# Designing a nanobody against a Deefgea BTB domain-containing protein

The target is a BTB domain-containing protein from Deefgea.

Target sequence: MAEIKLKRTTWRGAILLEGTEPLMVKVSQASENQLELTSPNALPLDVVMRFYLDVLDASRKNHEYIPMKVKVAESVLVASAHVFRSKLKITQIDEKPLAMLKTALDALN

Starting nanobody, numbered sequentially along the chain: EVQLVESGGGLVQPGGSLRLSCAASGRIFNIFAFGWFRQAPGQEREFVALIIVANGLQDYSDSAKGRFTISRDNAKNTVYLQMNSLKPEDTGVYFCAAFGYGPTPKTYWGQGTQVTVSS

Modelled complex:
Amino acid sequence: MAEIKLKRTTWRGAILLEGTEPLMVKVSQASENQLELTSPNALPLDVVMRFYLDVLDASRKNHEYIPMKVKVAESVLVASAHVFRSKLKITQIDEKPLAMLKTALDALN
Amino acid sequence: EVQLVESGGGLVQPGGSLRLSCAASGRIFNIFAFGWFRQAPGQEREFVALIIVANGLQDYSDSAKGRFTISRDNAKNTVYLQMNSLKPEDTGVYFCAAFGYGPTPKTYWGQGTQVTVSS
């Protein structure tokens, strides 16, 4: 049985919500098609949003942001930590950004 | 603090072109992206285009793709929006935005420049 494996990360990112300023989030786990993140506010379910994943470039000195579209599949309040934990599906990512994401994921090992 | 000043708006006929400018000043070293947003009266502010500082990647709304081009002059800290094939539905106030990152992320907005597409 094949299993999609999320990798632990310390990455951050920005969610662009329509009509509002971007929401900065922490990315706890990621794969080529999923993100798990925490945020100070609840995220709307089933809404396609723009997301910019903050990763380091090949030199490991400069930040790069990987653009993609995402949709929140699940969002729950973690009351003890006063944050929301959300699972997101990557619904659209262009070829060059995807190659950057794969490279960043490989670097986690 | 970051200050953003838009210019280049005006009245243009359908099918015409305008180039908007956004001059950025202040503490801009923590900005991950610059963007353009627009707002028609009675509507929510909507995304138009964004350029990522670190790698120059561009992102556009569906309505802007193929007609608008965002660019940046790093030496002058100025962001541009070239708008071609303008339509009446492009009418609105265009805002420049700068998206900061760090422990206390913040978005900076300009005061806006009016674009009116009308015969």
């Amino acid at each position: 049985m094949a299993e999609i494996k999320l990798k632990r990360t310390t990455w951050r990112g920005a969610i662009l919500l329509e009509g509002t300023e971007p929401l900065m989030v922490k990315v706890s786990q990621a794969s080529e098609n999923q993100l798990e993140l925490t945020s100070p506010n609840a995220l709307p379910l089933d809404v396609v949003m723009r997301f910019y994943l903050d990763v380091l470039d090949a030199s490991r000195k400069n930040h790069e942001y990987i653009p993609m579209k995402v949709k929140v599949a699940e969002s729950v309040l973690v009351a003890s930590a006063h944050v929301f934990r959300s699972k997101l599906k990557i619904t659209q990512i262009d070829e060059k950004p995807l190659a950057m994401l794969k490279t960043a994921l490989d670097a986690l090992n | 603090e970051v200050q953003l000043v838009e210019s280049g708006g005006g009245l243009v006929q359908p099918g015409g072109s305008l180039r908007l400018s956004c001059a950025a000043s202040g503490r801009i070293f923590n900005i991950f992206a610059f963007g353009w947003f627009r707002q028609a009266p009675g509507q929510e502010r909507e995304f138009v285009a964004l350029i990522i500082v670190a790698n120059g990647l561009q992102d556009y709304s569906d309505s802007a793709k193929g007609r608008f081009t965002i660019s940046r002059d790093n030496a002058k800290n100025t962001v541009y929006l070239q708008m071609n094939s303008l339509k009446p539905e492009d009418t609105g106030v265009y805002f420049c935005a700068a998206f900061g990152y760090g422990p206390t992320p913040k978005t900076y907005w300009g005061q806006g420049t009016q674009v009116t597409v009308s015969s």

All structures and binding outcomes here are computed predictions, not measurements.

## L50V + I52Y + L57W

Problem: If we introduce these CDR2 substitutions, should we expect the binder to improve?

Solution: No, expect a steep decline. Originally, Leu50 and Ile52 pack on target Tyr52, Ile52 also meets target Tyr65, and Leu57 rests on target Pro67 and Lys96. The variant has no reliable pose. Two large rings may crowd this patch, but no substitution can be singled out.

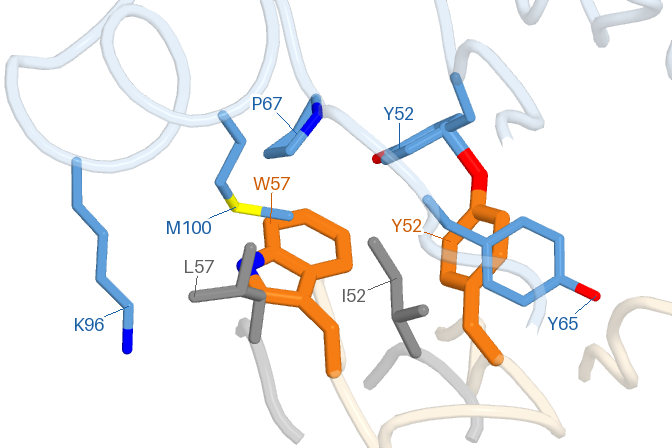
L57W and I52Y near target Tyr52, Tyr65, Pro67, Lys96 and Met100, with old side chains gray, new ones orange and target residues blue. Only one of the repeated predictions is pictured each time, with dashes for its possible hydrogen bonds; the text counts only contacts that most of the models share.

## L50V + Y101D + T107Q

Problem: If these were the only differences from the starting design, would binding remain the same?

Solution: No, it is predicted to fall sharply. Besides shortening Leu50, this changes two CDR3 residues: Tyr101, which grazes target Met24 and Tyr65, and Thr107, which lies against target Glu21. No convincing complex emerges, so contacts cannot explain the loss.

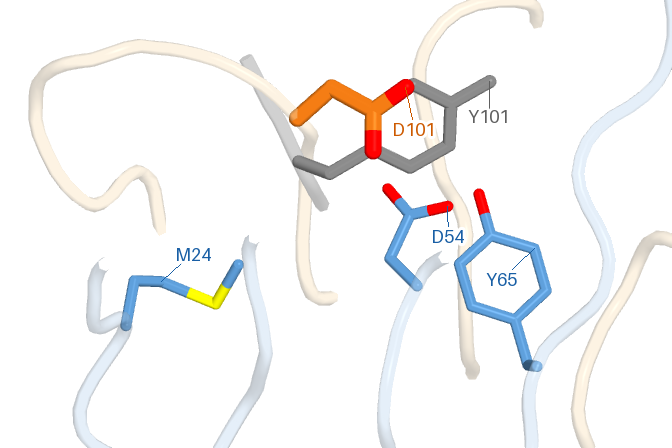
Y101D near target Met24, Asp54 and Tyr65.

## L57I + Y101M

Problem: Will the target be bound less tightly after this pair?

Solution: No, the prediction is tighter binding. Ile57 keeps target Pro67 and trades Lys96 for Met100. Where Tyr101 made only glancing contact, Met101 packs on target Arg12, Met24 and Tyr65, and its backbone hydrogen-bonds to Arg12. A flexible chain may settle here more easily than a rigid ring. Both substitutions carry forward in the best design so far.

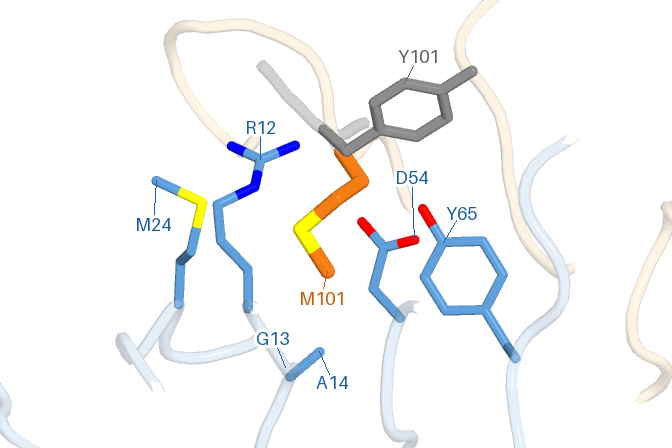
Y101M near target Arg12, Gly13, Ala14, Met24, Asp54 and Tyr65.

## I57V

Problem: Assume this CDR2 substitution is introduced. Is binding predicted to drop?

Solution: Yes, it is predicted to drop. Valine, one carbon shorter, still meets target Pro67 but misses Met100. Binder Ile52 also loses target Pro67, and framework Phe37 loses target Leu16. The extra reach probably helps seat the binder, so Ile57 stays.

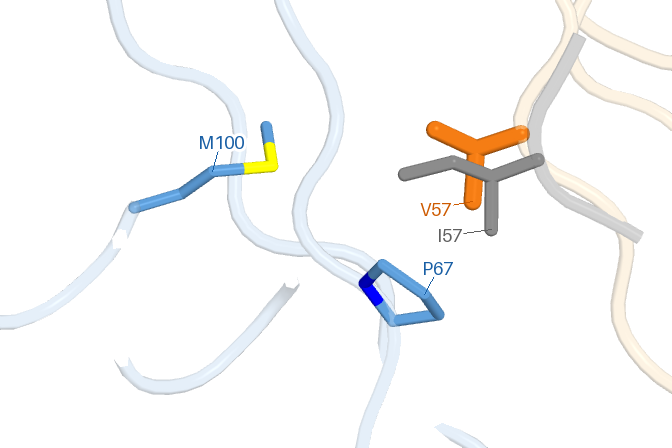
I57V near target Pro67 and Met100.

## F99D

Problem: Is this CDR3 substitution tolerated without loss of affinity?

Solution: No, the predicted loss is large. Phe99 packs against target Pro22, whereas aspartate leaves no dependable pose. Burying a charge against a nonpolar ring is probably costly.

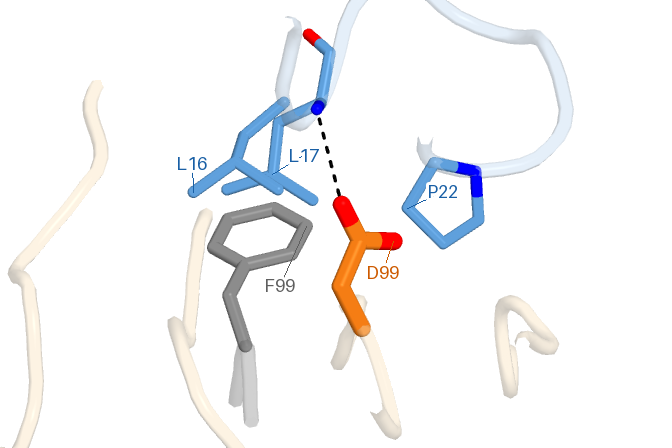
F99D near target Leu16, Leu17 and Pro22.

## L50I

Problem: Good or bad for binding: isoleucine at CDR2 position 50?

Solution: Bad, by prediction. Both isomers pack on target Tyr52, but binder Ile52 loses target Pro67. Branching closer to the backbone may disturb the neighboring packing, so Leu50 stays.

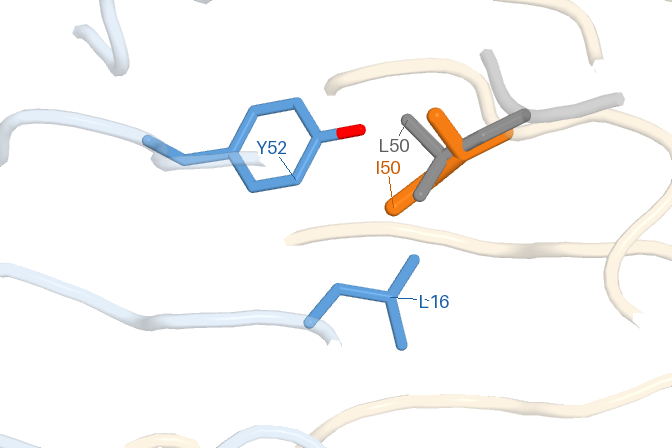
L50I near target Leu16 and Tyr52.

## F99W

Problem: If we introduce tryptophan here in CDR3, should we expect improvement?

Solution: No, expect a decline. Trp99 contacts target Pro22 as phenylalanine does, but the binder shifts and its Ile52 leaves target Pro67. The double ring seems too bulky for this spot.

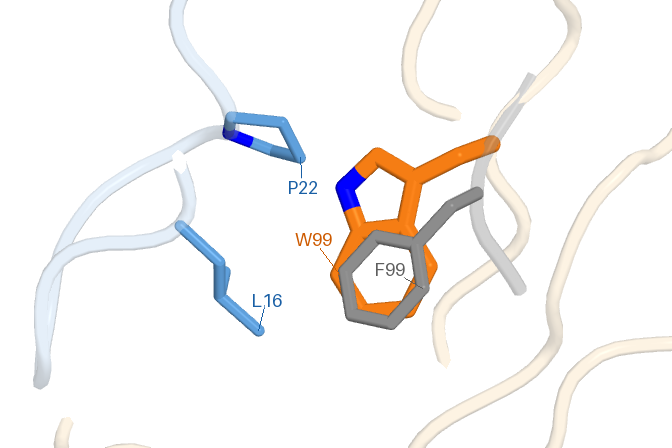
F99W near target Leu16 and Pro22.

## F32E + L50M + F99S

Problem: If only these substitutions separated a design from the best design so far, would binding remain the same?

Solution: No, a large decrease is predicted, with no trustworthy pose. Phe32 in CDR1 normally covers target Ala14, Tyr52 and Tyr65, while Leu50 meets target Tyr52 and Phe99 meets target Pro22. Making two hydrophobic contacts polar is a plausible cause, though the effects cannot be separated.

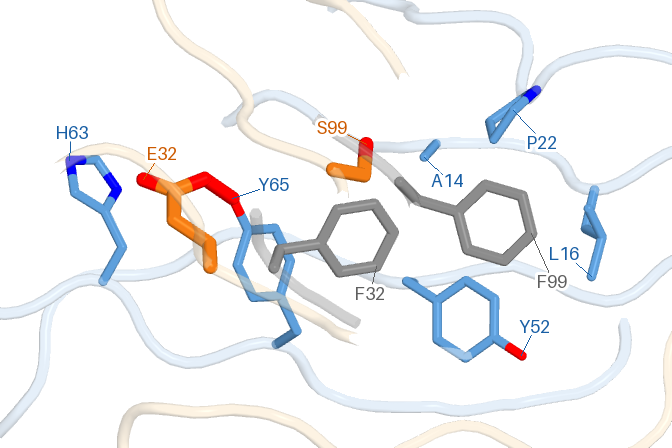
F32E and F99S near target Ala14, Leu16, Pro22, Tyr52, His63 and Tyr65.

## T107Y

Problem: Will the target be bound less tightly after this CDR3 substitution?

Solution: Yes, less tightly in the model. Tyr107 keeps threonine's contact with target Glu21, adds packing on Pro22 and hydrogen-bonds to that proline's backbone. However, binder Met101 loses its backbone bond to target Arg12. The local gains may come at the expense of the loop's overall fit.

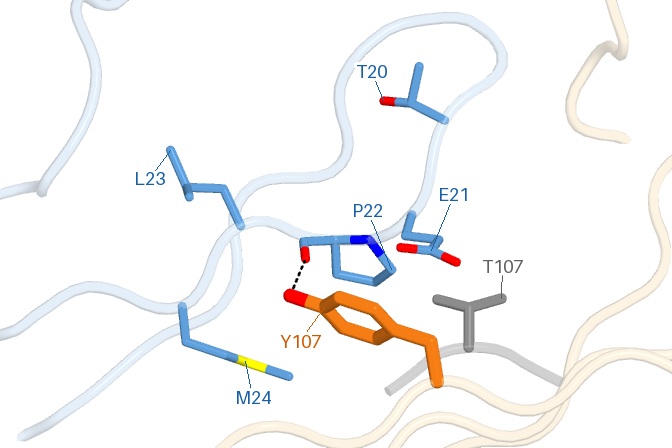
T107Y near target Thr20, Glu21, Pro22, Leu23 and Met24.

## F32L + I57V

Problem: Assume both side chains shrink this way. Is binding predicted to drop?

Solution: Yes, a drop is predicted. Leu32 keeps target Tyr65 but loses Ala14 and Tyr52, and Val57 again misses target Met100. Binder Ile52 and Met101 also lose target Pro67 and Tyr65, respectively. Since I57V is unfavorable alone, the share due to Leu32 is unclear.

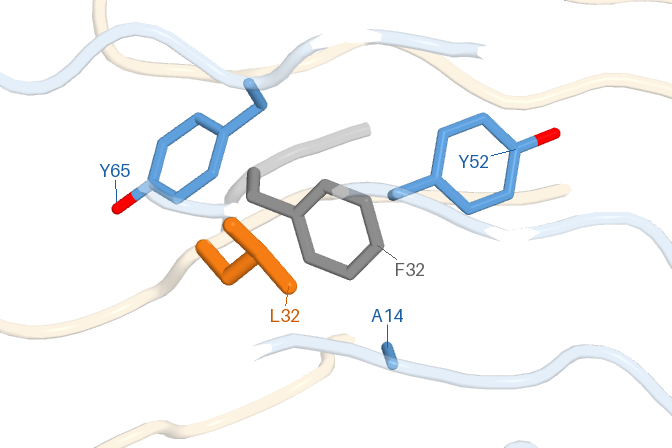
F32L near target Ala14, Tyr52 and Tyr65.

## M101Y

Problem: Is restoring this CDR3 tyrosine tolerated without loss of affinity?

Solution: No, predicted affinity falls. Tyr101 packs on target His63 and Tyr65, giving up methionine's contacts with Arg12 and Met24. Binder Phe32 also loses target Ala14 and Tyr52. This reversal isolates position 101 and supports methionine's part in the earlier gain.

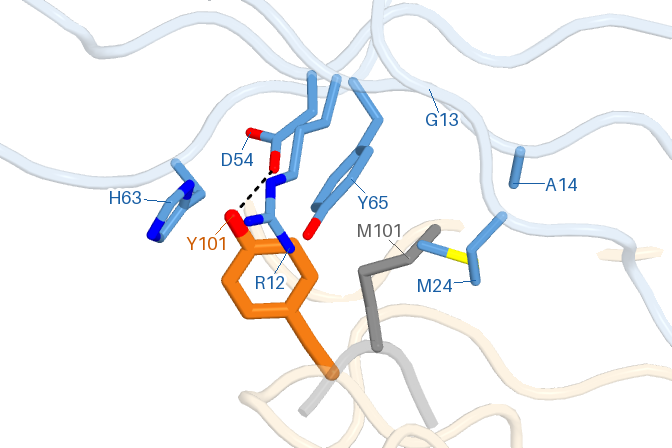
M101Y near target Arg12, Gly13, Ala14, Met24, Asp54, His63 and Tyr65.

## I52F + M101D + K106T

Problem: Good or bad for binding: these changes across CDR2 and CDR3?

Solution: The prediction is bad. Phe52 keeps target Tyr52 and Tyr65 but loses Pro67. Asp101 forms a salt bridge with target Arg12 and keeps Met24, but loses Tyr65. Neither residue at 106 makes steady contact.

The binder shifts: its Phe32 trades target Tyr52 for Met24, its Phe37 leaves target Leu16, and its Asn55 and Asp59 gain contacts with target His63 and Tyr52. The new interactions apparently do not repay the lost packing.

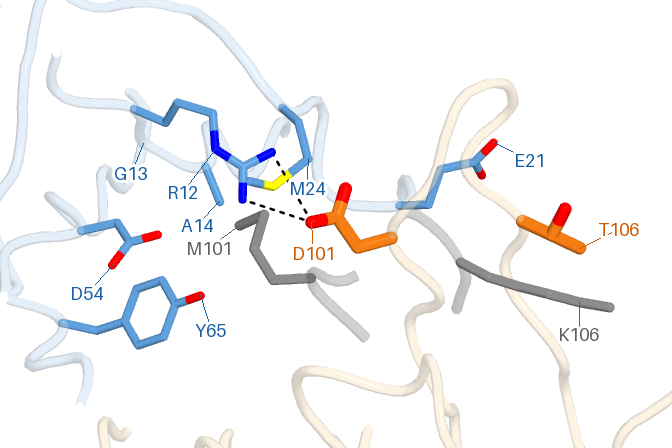
M101D and K106T near target Arg12, Gly13, Ala14, Glu21, Met24, Asp54 and Tyr65.

## F32M

Problem: If we introduce methionine here in CDR1, should we expect improvement?

Solution: No, expect no meaningful change. Met32 loses target Ala14 but still covers Tyr52 and Tyr65, suggesting that hydrophobic contact with both tyrosines matters more than aromaticity. The best design so far keeps Phe32.

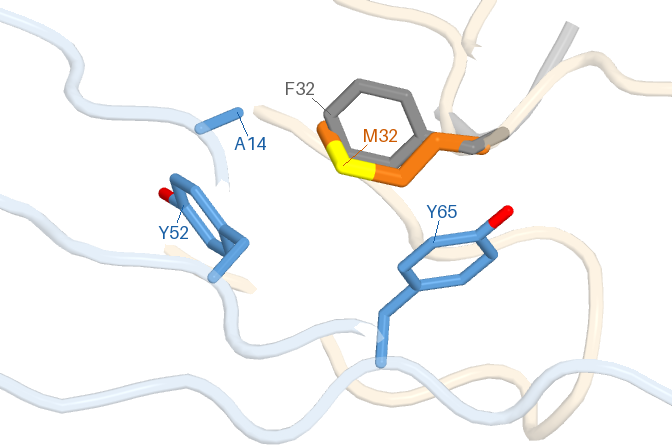
F32M near target Ala14, Tyr52 and Tyr65.

## F99L

Problem: If this CDR3 substitution were the only difference, would binding remain the same?

Solution: No, it is predicted to increase. Leu99 keeps target Pro22. Binder Glu44 now packs on target Gly19 and binder Trp109 hydrogen-bonds to target Glu21, although binder Thr107 leaves that glutamate. A smaller hydrophobe may let this target loop nestle closer. Leu99 joins the best design so far.

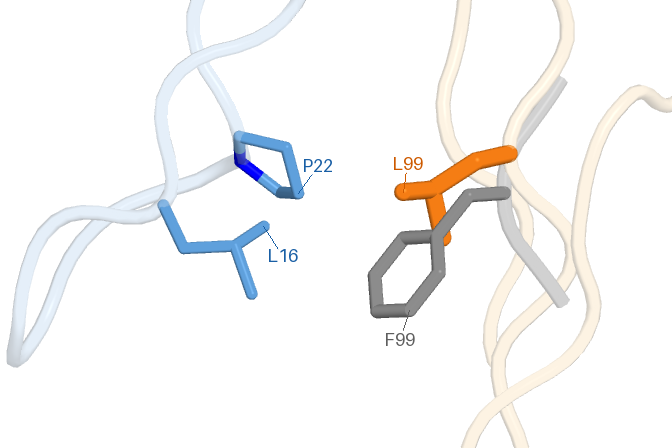
F99L near target Leu16 and Pro22.

## P103G + T107A

Problem: Will the target be bound less tightly after this CDR3 pair?

Solution: Yes, weaker binding is predicted. Gly103 loses proline's light touch on target Arg12, while Ala107 packs on target Pro22, as Thr107 now does. These small differences explain little, though glycine may loosen the loop.

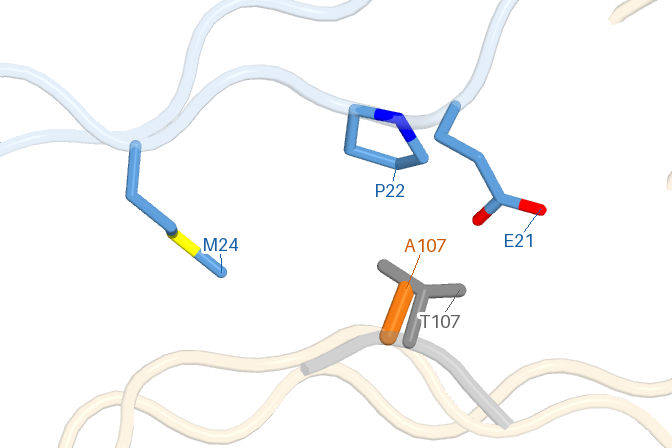
T107A near target Glu21, Pro22 and Met24.

## F32D + M101Y + P105M

Problem: Assume these CDR1 and CDR3 substitutions are introduced. Is binding predicted to drop?

Solution: Yes, it is predicted to plunge, with no credible pose. The design puts a charge where Phe32 covers the target's tyrosines, repeats the unfavorable M101Y, and replaces Pro105, which packs on target Met24. Any of these could contribute.

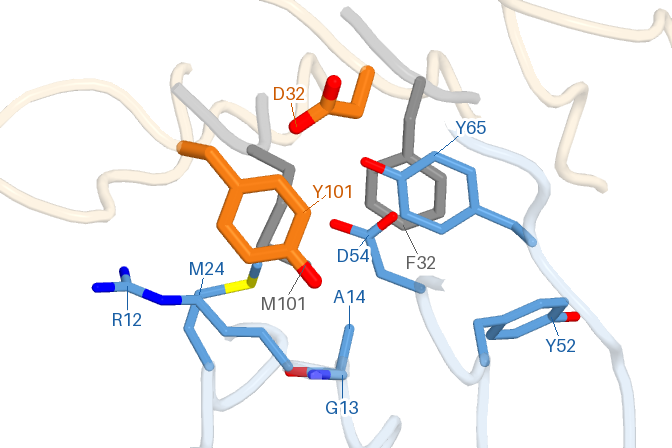
M101Y and F32D near target Arg12, Gly13, Ala14, Met24, Tyr52, Asp54 and Tyr65.

## A54L + L99H + T107D

Problem: Are these substitutions tolerated without loss of affinity?

Solution: No, much predicted affinity is lost, and the pose becomes uncertain. Ala54 in CDR2 only brushes target His63, while Leu99 and Thr107 both pack on target Pro22. Histidine may suit that proline poorly, and aspartate may repel target Glu21, but neither is tested alone.

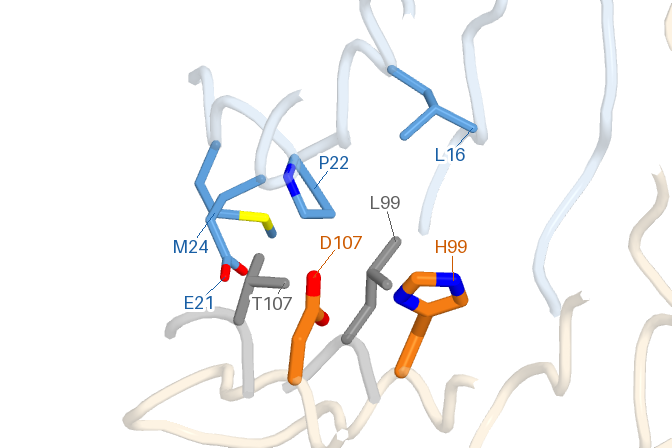
T107D and L99H near target Leu16, Glu21, Pro22 and Met24.

## G102T

Problem: Good or bad for binding: threonine at CDR3 position 102?

Solution: Bad, the model says. Gly102 hydrogen-bonds to target Arg12 through its backbone. Thr102 hardly reaches that arginine, and binder Met101 loses its bond to it too. The loop may need a backbone shape that glycine adopts more easily.

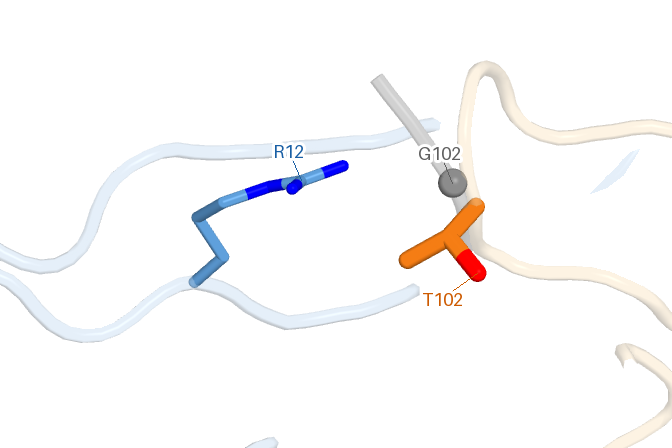
G102T near target Arg12.

## A54S + P105A + K106H

Problem: If we introduce these CDR2 and CDR3 substitutions, should we expect improvement?

Solution: Yes, improvement is expected. Where Ala54 skimmed target His63, Ser54 packs on target Glu64 and Tyr65 and hydrogen-bonds to the Tyr65 backbone. Binder Asn55 gains hydrogen bonds to Glu64 and that same backbone. Ala105 keeps target Met24, and position 106 still makes no steady contact.

Binder Met101 gains target Tyr52 but loses Met24 and Arg12, so its hydrogen bond to Arg12 appears dispensable. The polar network in CDR2 may explain the gain, but no substitution is isolated. All three are kept.

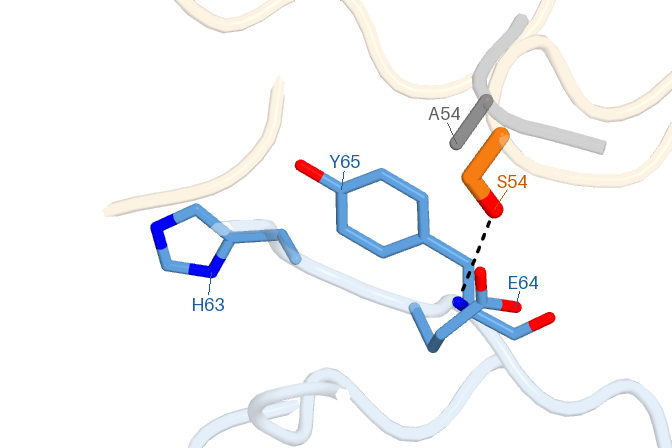
A54S near target His63, Glu64 and Tyr65.

## The best design

The overall best carries A54S + L57I + F99L + Y101M + P105A + K106H. It is predicted to bind far better than the starting nanobody, with a confidently modelled interface.

Its sequence: EVQLVESGGGLVQPGGSLRLSCAASGRIFNIFAFGWFRQAPGQEREFVALIIVSNGIQDYSDSAKGRFTISRDNAKNTVYLQMNSLKPEDTGVYFCAALGMGPTAHTYWGQGTQVTVSS

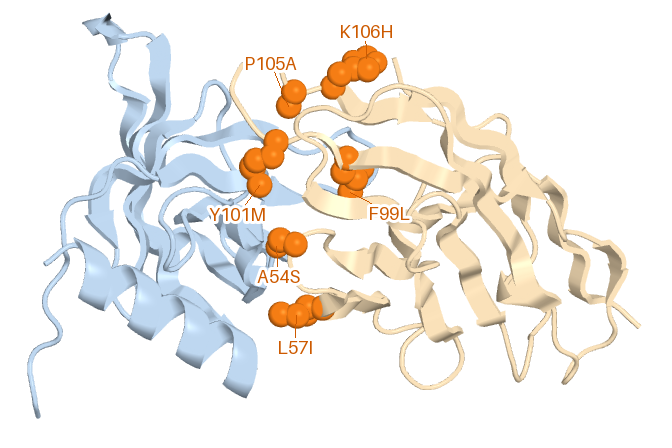
The whole final complex, with the target pale blue, the binder pale orange and side chains that differ from the start shown as orange spheres.

## What this target wants

The predictions favor hydrophobic cover over target Tyr52, Tyr65 and Pro67. On the binder, that means phenylalanine or methionine at 32, Leu50, Ile52, Ile57 and a flexible Met101. Target Pro22 favors a moderately sized hydrophobe at binder position 99, with leucine the best tried. Framework Phe37 and Phe47 cover target Leu16.

Polar contacts complete the modelled interface. Binder Ser54 and Asn55 engage target Glu64 and the Tyr65 backbone. Binder Asp59 forms a salt bridge with target Arg50 and a hydrogen bond with target Tyr52, while the backbones of binder Arg45 and Tyr60 bond to target Gly19 and Arg50.

The predictions also favor keeping Gly102 and Thr107, and avoiding aspartate or tryptophan at 99, isoleucine at 50, valine at 57 and tyrosine at 101 or 107. Acidic residues at 32 are suspect, though only tried in combination. An added hydrogen bond or salt bridge is not enough by itself: the predictions favor changes that also preserve the surrounding fit.